The site on this 5-formyltetrahydrofolate cyclo-ligase from Bacteroidales poses a problem of mixed chemistry. Acidic side chains, lysines, backbone groups and a partly nonpolar loop lie close together, and a small helical binder has to fit against them while paying for the water it displaces.

The target sequence: MFSERNKDVITRKTELRKEIADLKKQIPLEQKQQEARAVFGKVETLPEFKSAENILLYWSTSDELPTHEIIEKWSVKKQIILPTVVGEKLILKPYMPGKNMKKGALGIWEPDTEDNFTGDIDLMIIPGIAFDSDKNRLGRGKAFYDRFLANKRLVKIGVGFDLQLLPRIPSEKSDIKMDKVITASHLIE

The starting design, a 64-residue minibinder: MMSDEELEALHDAVSEARADAYLLLKRGKLSEEDLERVYALARELNAERQAVIRARREERRRQQ

The predicted pose of the binder on its target:
Amino acid sequence: MFSERNKDVITRKTELRKEIADLKKQIPLEQKQQEARAVFGKVETLPEFKSAENILLYWSTSDELPTHEIIEKWSVKKQIILPTVVGEKLILKPYMPGKNMKKGALGIWEPDTEDNFTGDIDLMIIPGIAFDSDKNRLGRGKAFYDRFLANKRLVKIGVGFDLQLLPRIPSEKSDIKMDKVITASHLIE
Amino acid sequence: MMSDEELEALHDAVSEARADAYLLLKRGKLSEEDLERVYALARELNAERQAVIRARREERRRQQ
Repeated sequence: MFSERNKDVITRKTELRKEIADLKKQIPLEQKQQEARAVFGKVETLPEFKSAENILLYWSTSDELPTHEIIEKWSVKKQIILPTVVGEKLILKPYMPGKNMKKGALGIWEPDTEDNFTGDIDLMIIPGIAFDSDKNRLGRGKAFYDRFLANKRLVKIGVGFDLQLLPRIPSEKSDIKMDKVITASHLIE
Repeated sequence: MMSDEELEALHDAVSEARADAYLLLKRGKLSEEDLERVYALARELNAERQAVIRARREERRRQQ
């Protein structure tokens, strides 16, 4: 007990990232798709989604809650915005249905456009390694979302697989909390 | 300055314009470049809508 309380938060975060990465490898593809549909079905019921015009989403990797289907669906009526990284900053790119994607810096897929989005974001849907019941988020450790969100007030919904929602995760006071966390089986407000 | 009803109508009109342009694209009646122009115009119109909303929010804050 005492040694675990004295273990620094960085070490506990690193250990949790590895544990979650290993667990995610065991999720069958069909279950990943089923969980994604359940999560985004819940998002679609929210007033924050219904009133949103500009939605910042992410282009999922194979180990994230899948988004490619919902990006295409929502972009028919909403302005979907996807992040990329240039240097140390997130740069926002507008998406439209059927838009070609290209691999940018750091291997991050982005819309194949020279346009950048500079308007207001109404709703942000954020991936993470883990979330907890207090709506803390553990990211990959690059702090891109944390820096982007500094001094911004926008609705932030953390999304992930059920196994990514834990009772408690290691957190620091400077870490950004979500407004909601949604998994297939849970909606934390 | 737009009323609340006009702001909501603009939001709906922008949403429907995107959907209609996409349907025309799928029918071969609109190019991908033209769809991009529709989406770019939609962003501009919504930015005007959001500027009005932001101005009203700031006015309410000053009056409190």

All structures and binding effects described here are computed, and none is measured. Swapped residues always belong to the binder.

The first variant puts leucine in place of Ser15 and phenylalanine in place of Tyr22, both on the binder's first helix. Ser15 hydrogen-bonds to the backbone of target Lys77, and Tyr22 rests against target Val76 and Pro97. For this binder, the pair is predicted to hinder binding severely, and the starting design stays. The variant has no reliable pose, so its contacts cannot be read. Leucine cannot make serine's hydrogen bond and needs more room, which may be the trouble, though the loss of the tyrosine hydroxyl is not tested separately.

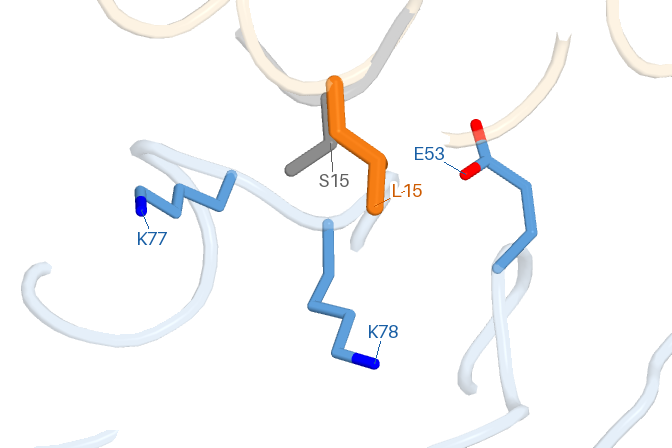
Leucine in place of Ser15, laid onto the starting pose near target Glu53, Lys77 and Lys78, with the old side chain gray, the new one orange and target residues blue. Throughout, dashed lines are the polar contacts of just the one model drawn; some don't hold up in repeat predictions, and the text doesn't count them.

Next come aspartate in place of Glu16, which forms a salt bridge with target Lys77, and serine in place of Gln50, which hydrogen-bonds from the second helix to target Asp122. The computed consequence for complex formation is a large loss, and both swaps are dropped. Asp16 keeps the salt bridge, but Ser50 has no steady contact. Elsewhere, binder Tyr22 and Asn46 gain hydrogen bonds, while binder Arg18 stops packing against target Lys77 and binder Glu36 comes near the like charge of target Asp115. Serine is probably too short to reach the acid, although these wider shifts could also contribute.

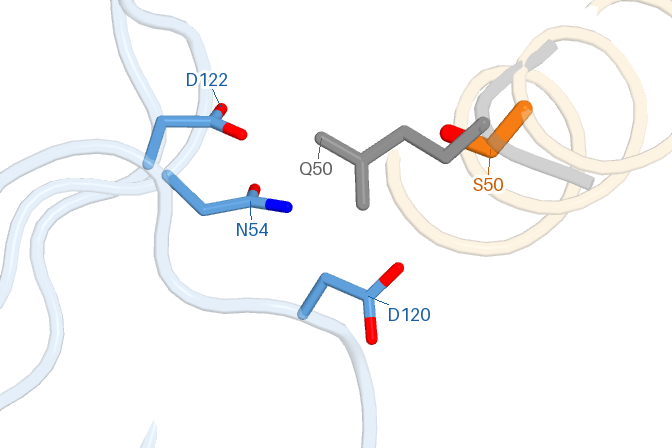
Serine in place of Gln50, with target Asn54, Asp120 and Asp122.

On the second helix, phenylalanine goes in place of Glu32, which only grazes target Met96, and threonine in place of Asn46, which lies against target Glu53. Together they push predicted binding upward, and this variant becomes the best design so far. Phe32 packs against target Met96 and Gly98, while Thr46 keeps the packing on Glu53 and adds a hydrogen bond to it. An aromatic ring plausibly covers a methionine better than a carboxylate does, and a hydroxyl suits an acid. Either swap or both could account for the gain.

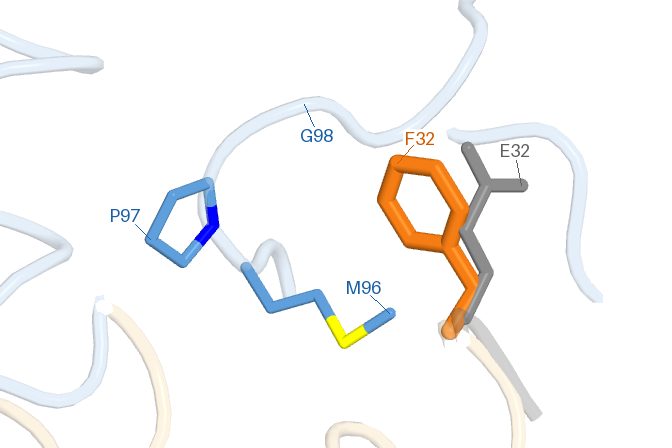
Phenylalanine in place of Glu32, with target Met96, Pro97 and Gly98.

With Phe32 and Thr46 carried forward, a variant puts arginine in place of His11 and histidine in place of Gln50. His11 packs against and hydrogen-bonds to target Glu53, and Gln50 here bonds to target Asp122 and the backbone of Asp120. This form is predicted to grip the target more tightly and takes over as the best design so far, with both swaps kept. His50 hydrogen-bonds to Glu53 and Asp122 and lies against Asp120. Arg11 keeps only the packing on Glu53, and binder Thr46 loses its hydrogen bond there. A ring that spans neighboring acids may explain the gain, as may added positive charge near them, but the swaps are not separated.

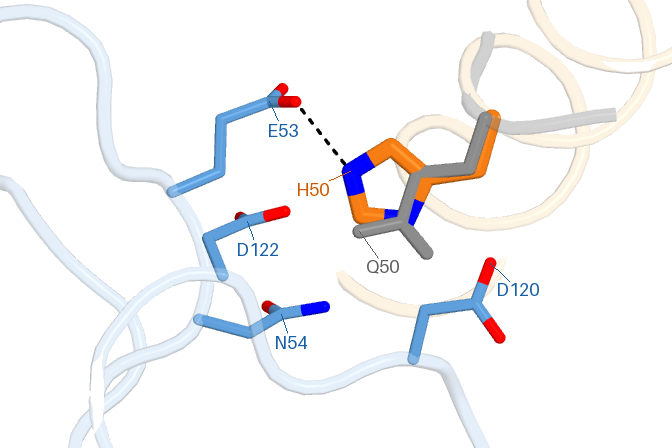
Histidine in place of Gln50, with target Glu53, Asn54, Asp120 and Asp122.

The following variant has aspartate in place of Glu8 on the first helix and leucine in place of Arg56 on the second. Neither old residue steadily touches the target. The computed verdict is roughly neutral for binding, and neither swap is kept. The new side chains also stay out of contact, which probably explains the indifference. Binder Thr46 regains its hydrogen bond to target Glu53 with no evident benefit.

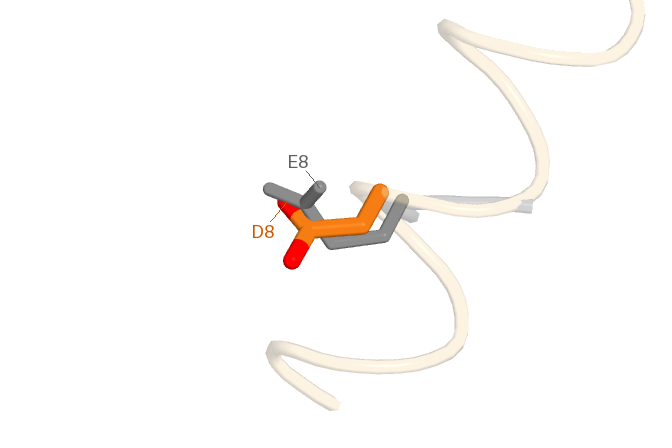
Aspartate in place of Glu8, with no target residue close enough to draw.

Aspartate in place of Ser15 is paired with histidine in place of Tyr39. Ser15 bonds to the backbone of target Lys77. Tyr39, on the second helix, hydrogen-bonds to the backbone of target Ser75 and Val76 and packs against Met96 and Pro97. The pair is predicted to hinder binding badly and is discarded. No trustworthy pose emerges. Aspartate normally cannot donate a hydrogen bond as serine does, and histidine is shorter and more polar than tyrosine, so either could undo the fit. Both replacements of Ser15 so far accompany a large loss, each with a partner swap that clouds the cause.

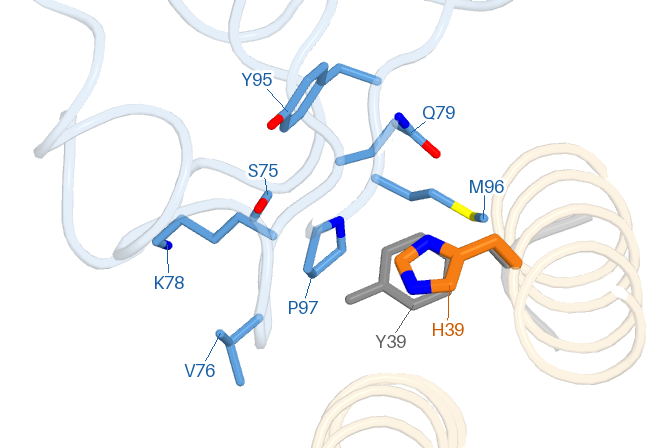
Histidine in place of Tyr39, with target Ser75, Val76, Gln79, Met96 and Pro97 among the residues drawn.

Glutamate in place of Ala9 on the first helix comes with glycine in place of Asp34 on the second, both at positions without a steady target contact. Modelled complex formation shows no real difference, and the best design so far stands. Neither new residue reaches the target, though binder Thr46 again bonds to target Glu53. Glycine tends to weaken a helix, but no such cost is apparent here.

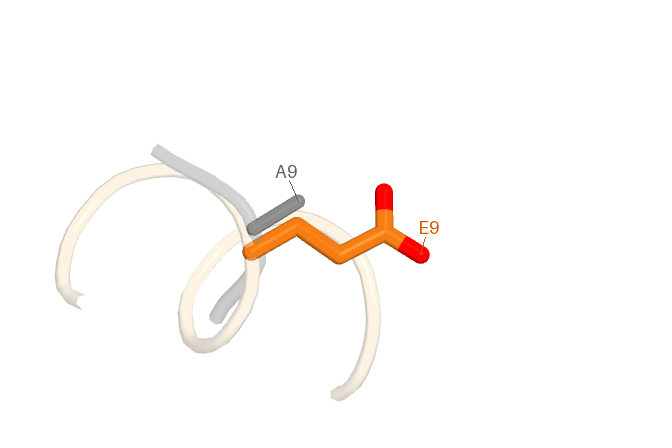
Glutamate in place of Ala9, with no target residue within drawing range.

Another variant puts leucine in place of Ala17 on the first helix and glutamate in place of Arg60 on the second. Neither has a lasting partner on the target. The swaps move predicted binding essentially nowhere and are left behind. Both positions remain out of contact, so the added bulk and reversed charge probably go unfelt. Binder Thr46 gains its bond to target Glu53, while binder Arg18 loses its bond to the backbone of target Lys77.

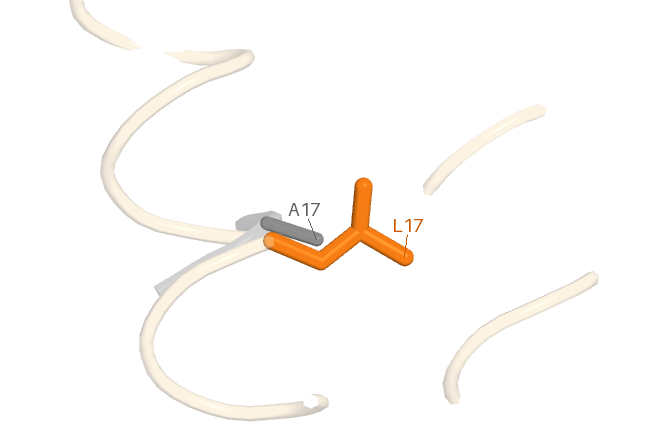
Leucine in place of Ala17, with no target residue near enough to show.

Tryptophan goes in place of Leu25, late in the first helix, again with glycine in place of Asp34. Neither old side chain holds a contact with the target. This form is expected to grip about as tightly as the best design so far, which stays. Trp25 reaches target Pro97 and Gly98, and Gly34 touches nothing on the target. Binder Tyr22 gains a hydrogen bond to target Glu72, and binder Tyr39 loses its bond to the backbone of Val76. The new packing may be offset by that rearrangement, or may simply be worth little.

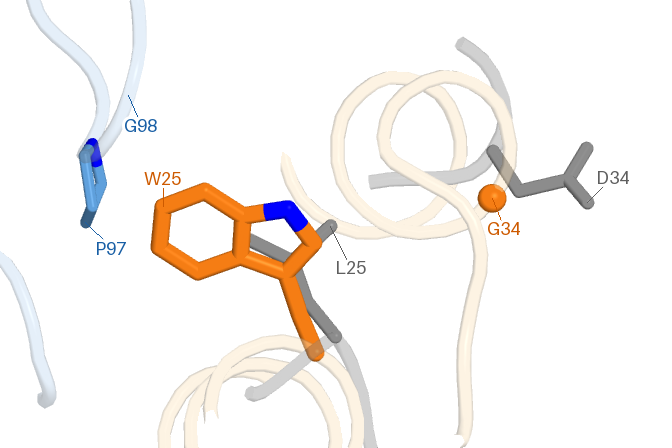
Tryptophan in place of Leu25 and glycine in place of Asp34, with target Pro97 and Gly98.

Tryptophan in place of Leu25 returns, now with alanine in place of Ile53 on the second helix, another residue with no steady target contact. The prediction is neutral for binding, and the variant is set aside. Trp25 again lies on target Pro97 and Gly98, and Ala53 stays clear. This time no contacts are lost elsewhere, which suggests that the extra packing itself adds little.

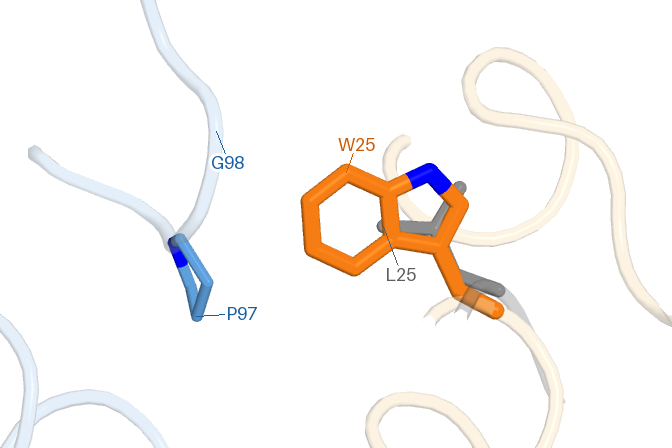
Tryptophan in place of Leu25, with target Pro97 and Gly98.

The same tryptophan in place of Leu25 is then combined with glutamate in place of Lys29, a residue in the loop between the helices that makes no steady target contact. For this binder, the combination is predicted to be about binding-neutral, and it is not retained. Trp25 packs as before, Glu29 finds no partner, and binder Arg18 loses its bond to the backbone of target Lys77. Across these differing companions, the tryptophan's contact brings no clear gain, perhaps because it lies at the rim of the interface.

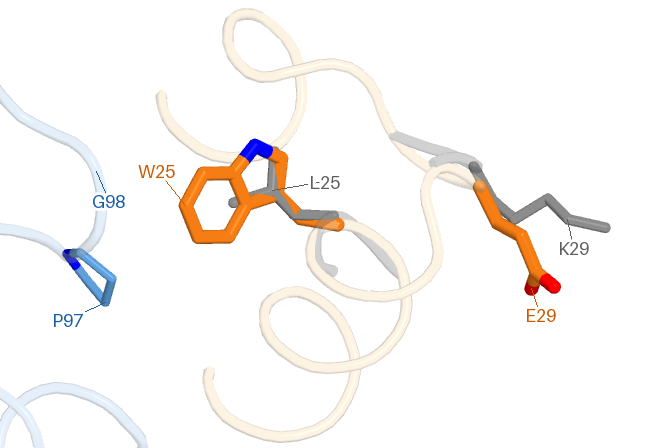
Tryptophan in place of Leu25 and glutamate in place of Lys29, with target Pro97 and Gly98.

On the first helix, glycine goes in place of Leu23 and alanine in place of Leu24. Neither leucine steadily engages the target. The computed effect on complex formation is negligible, and the leucines stay. The smaller residues make no contact either, and binder Thr46 picks up its bond to target Glu53. These side chains seem dispensable for the modelled interface, which does not establish that the free binder folds as well without them.

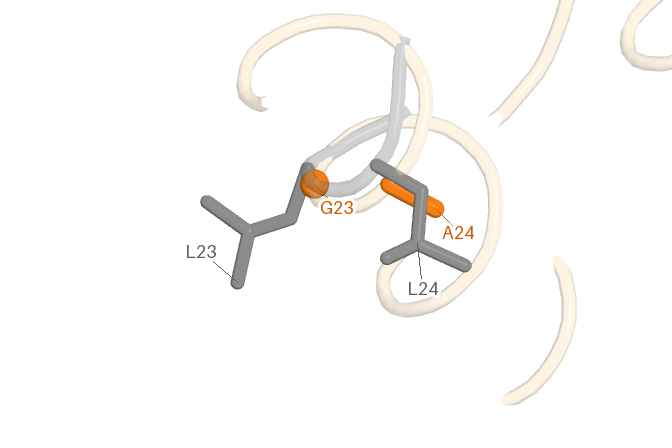
Glycine in place of Leu23 and alanine in place of Leu24, with no target residue close enough to draw.

A variant puts tryptophan in place of Tyr22, which packs against target Val76 and Pro97, and glycine in place of Glu36, which lies against target Met96 and forms a salt bridge with Lys99. Predicted binding goes basically nowhere, and the best design so far is unchanged. Trp22 covers the same target residues, while Gly36 only brushes Met96 and gives up the salt bridge. Unless the effects cancel, position 22 appears to need a ring more than a hydroxyl, and the salt bridge appears expendable. That shifts suspicion for the first variant's loss toward Leu15.

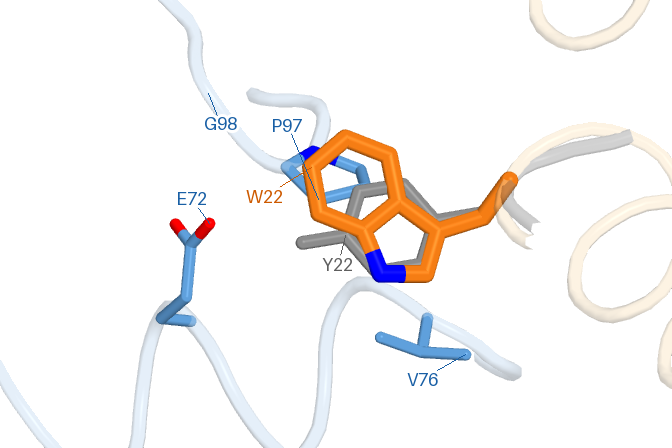
Tryptophan in place of Tyr22, with target Glu72, Val76, Pro97 and Gly98.

Serine in place of Tyr39 is tried with tryptophan in place of Arg43, one helical turn along. Tyr39 links the backbone of target Ser75 and Val76 with the surface of Met96 and Pro97. Arg43 hydrogen-bonds to target Gln79 and packs against Gln79, Pro94 and Phe117. This form is predicted to grip far less tightly and is dropped. Ser39 scarcely reaches Met96, Trp43 keeps only Phe117, and binder Arg18 loses its bond to the backbone of target Lys77. Serine has a hydroxyl but seemingly lacks the length to deliver it, and a rigid indole may not follow arginine's path. Their shares of the loss are unknown.

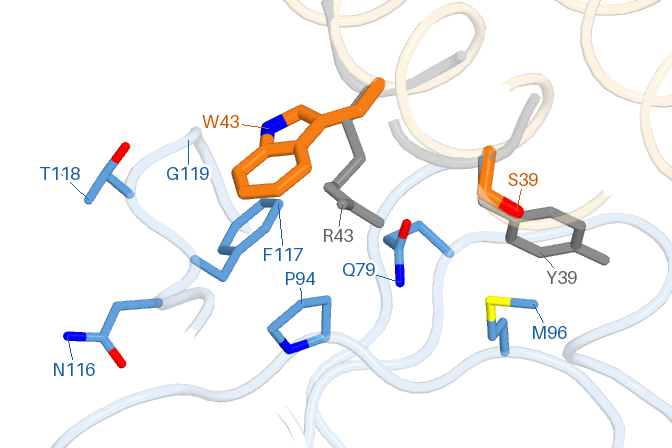
Tryptophan in place of Arg43 and serine in place of Tyr39, with target Gln79, Pro94, Met96 and Phe117 among the residues drawn.

Tyrosine goes in place of Phe32, which rests on target Met96 and Gly98, and leucine in place of Tyr39, with its backbone hydrogen bonds and its packing against target Met96 and Pro97. The computed verdict is destabilizing for binding, and neither swap is kept. Tyr32 retains the packing, extends it to target Lys99 and hydrogen-bonds to the backbone of Gly98. Leu39 keeps the nonpolar contacts but cannot bond to Ser75 or Val76. Binder Arg18 trades the backbone of target Lys77 for bonds to Ser75, Lys78 and Gln79, and binder Glu36 loses its salt bridge. The missing Tyr39 hydrogen bonds are a likely cause, consistent with the losses seen with histidine and serine there, although Tyr32 may contribute.

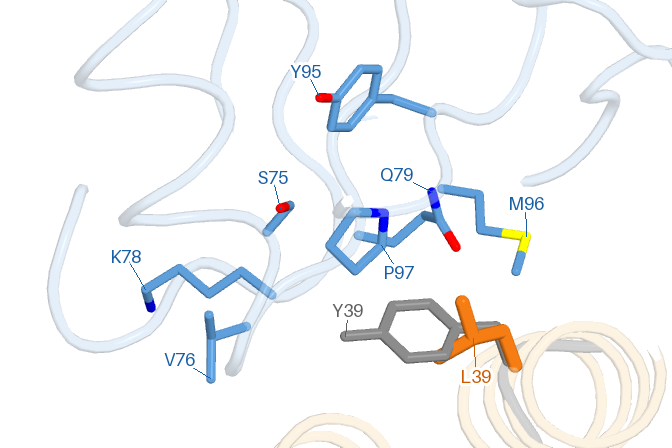
Leucine in place of Tyr39, with target Ser75, Val76, Gln79, Met96 and Pro97 among the residues drawn.

The best design overall comes from the fourth variant and carries arginine in place of His11, phenylalanine in place of Glu32, threonine in place of Asn46 and histidine in place of Gln50. It is predicted to bind better than the starting design, with a confidently modelled interface.

The final sequence: MMSDEELEALRDAVSEARADAYLLLKRGKLSFEDLERVYALARELTAERHAVIRARREERRRQQ

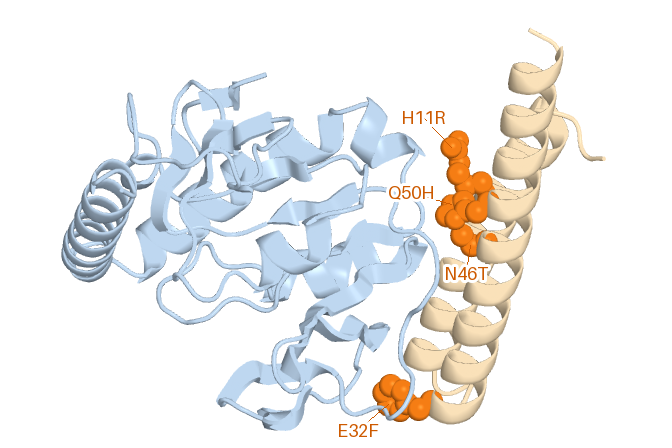
The whole final complex, with the target pale blue, the binder pale orange and the side chains that differ from the start as orange spheres.

The predictions favor a binder that satisfies the target's backbone from Ser75 to Lys77. Binder Ser15 offers a small hydroxyl and Tyr39 a hydroxyl at the end of a ring, supported by binder Arg18 and Ala19. Every variant that replaces Ser15 or Tyr39 is predicted to bind less well, though always with another swap present. Around target Val76 and Met96 to Gly98, the favored surface is aromatic or nonpolar: tyrosine or tryptophan at binder position 22, phenylalanine at 32 and leucine at 35. Binder Arg43 supplies a long, flexible hydrogen-bonding side chain across target Gln79, Pro94 and Phe117.

For the acidic patch of target Glu53, Asp120 and Asp122, the predictions favor donors and positive charge with enough reach. Binder His50 spans the acids, Arg49 and Arg54 form salt bridges with Glu53 and Asp120 respectively, and Arg11 and Thr46 lie against Glu53. The changes to avoid, on this paired evidence, are bulk or negative charge at binder position 15, a shorter side chain at 39, tryptophan at 43 and serine at 50. Extra bulk at 25 and swaps away from the interface bring no clear predicted gain.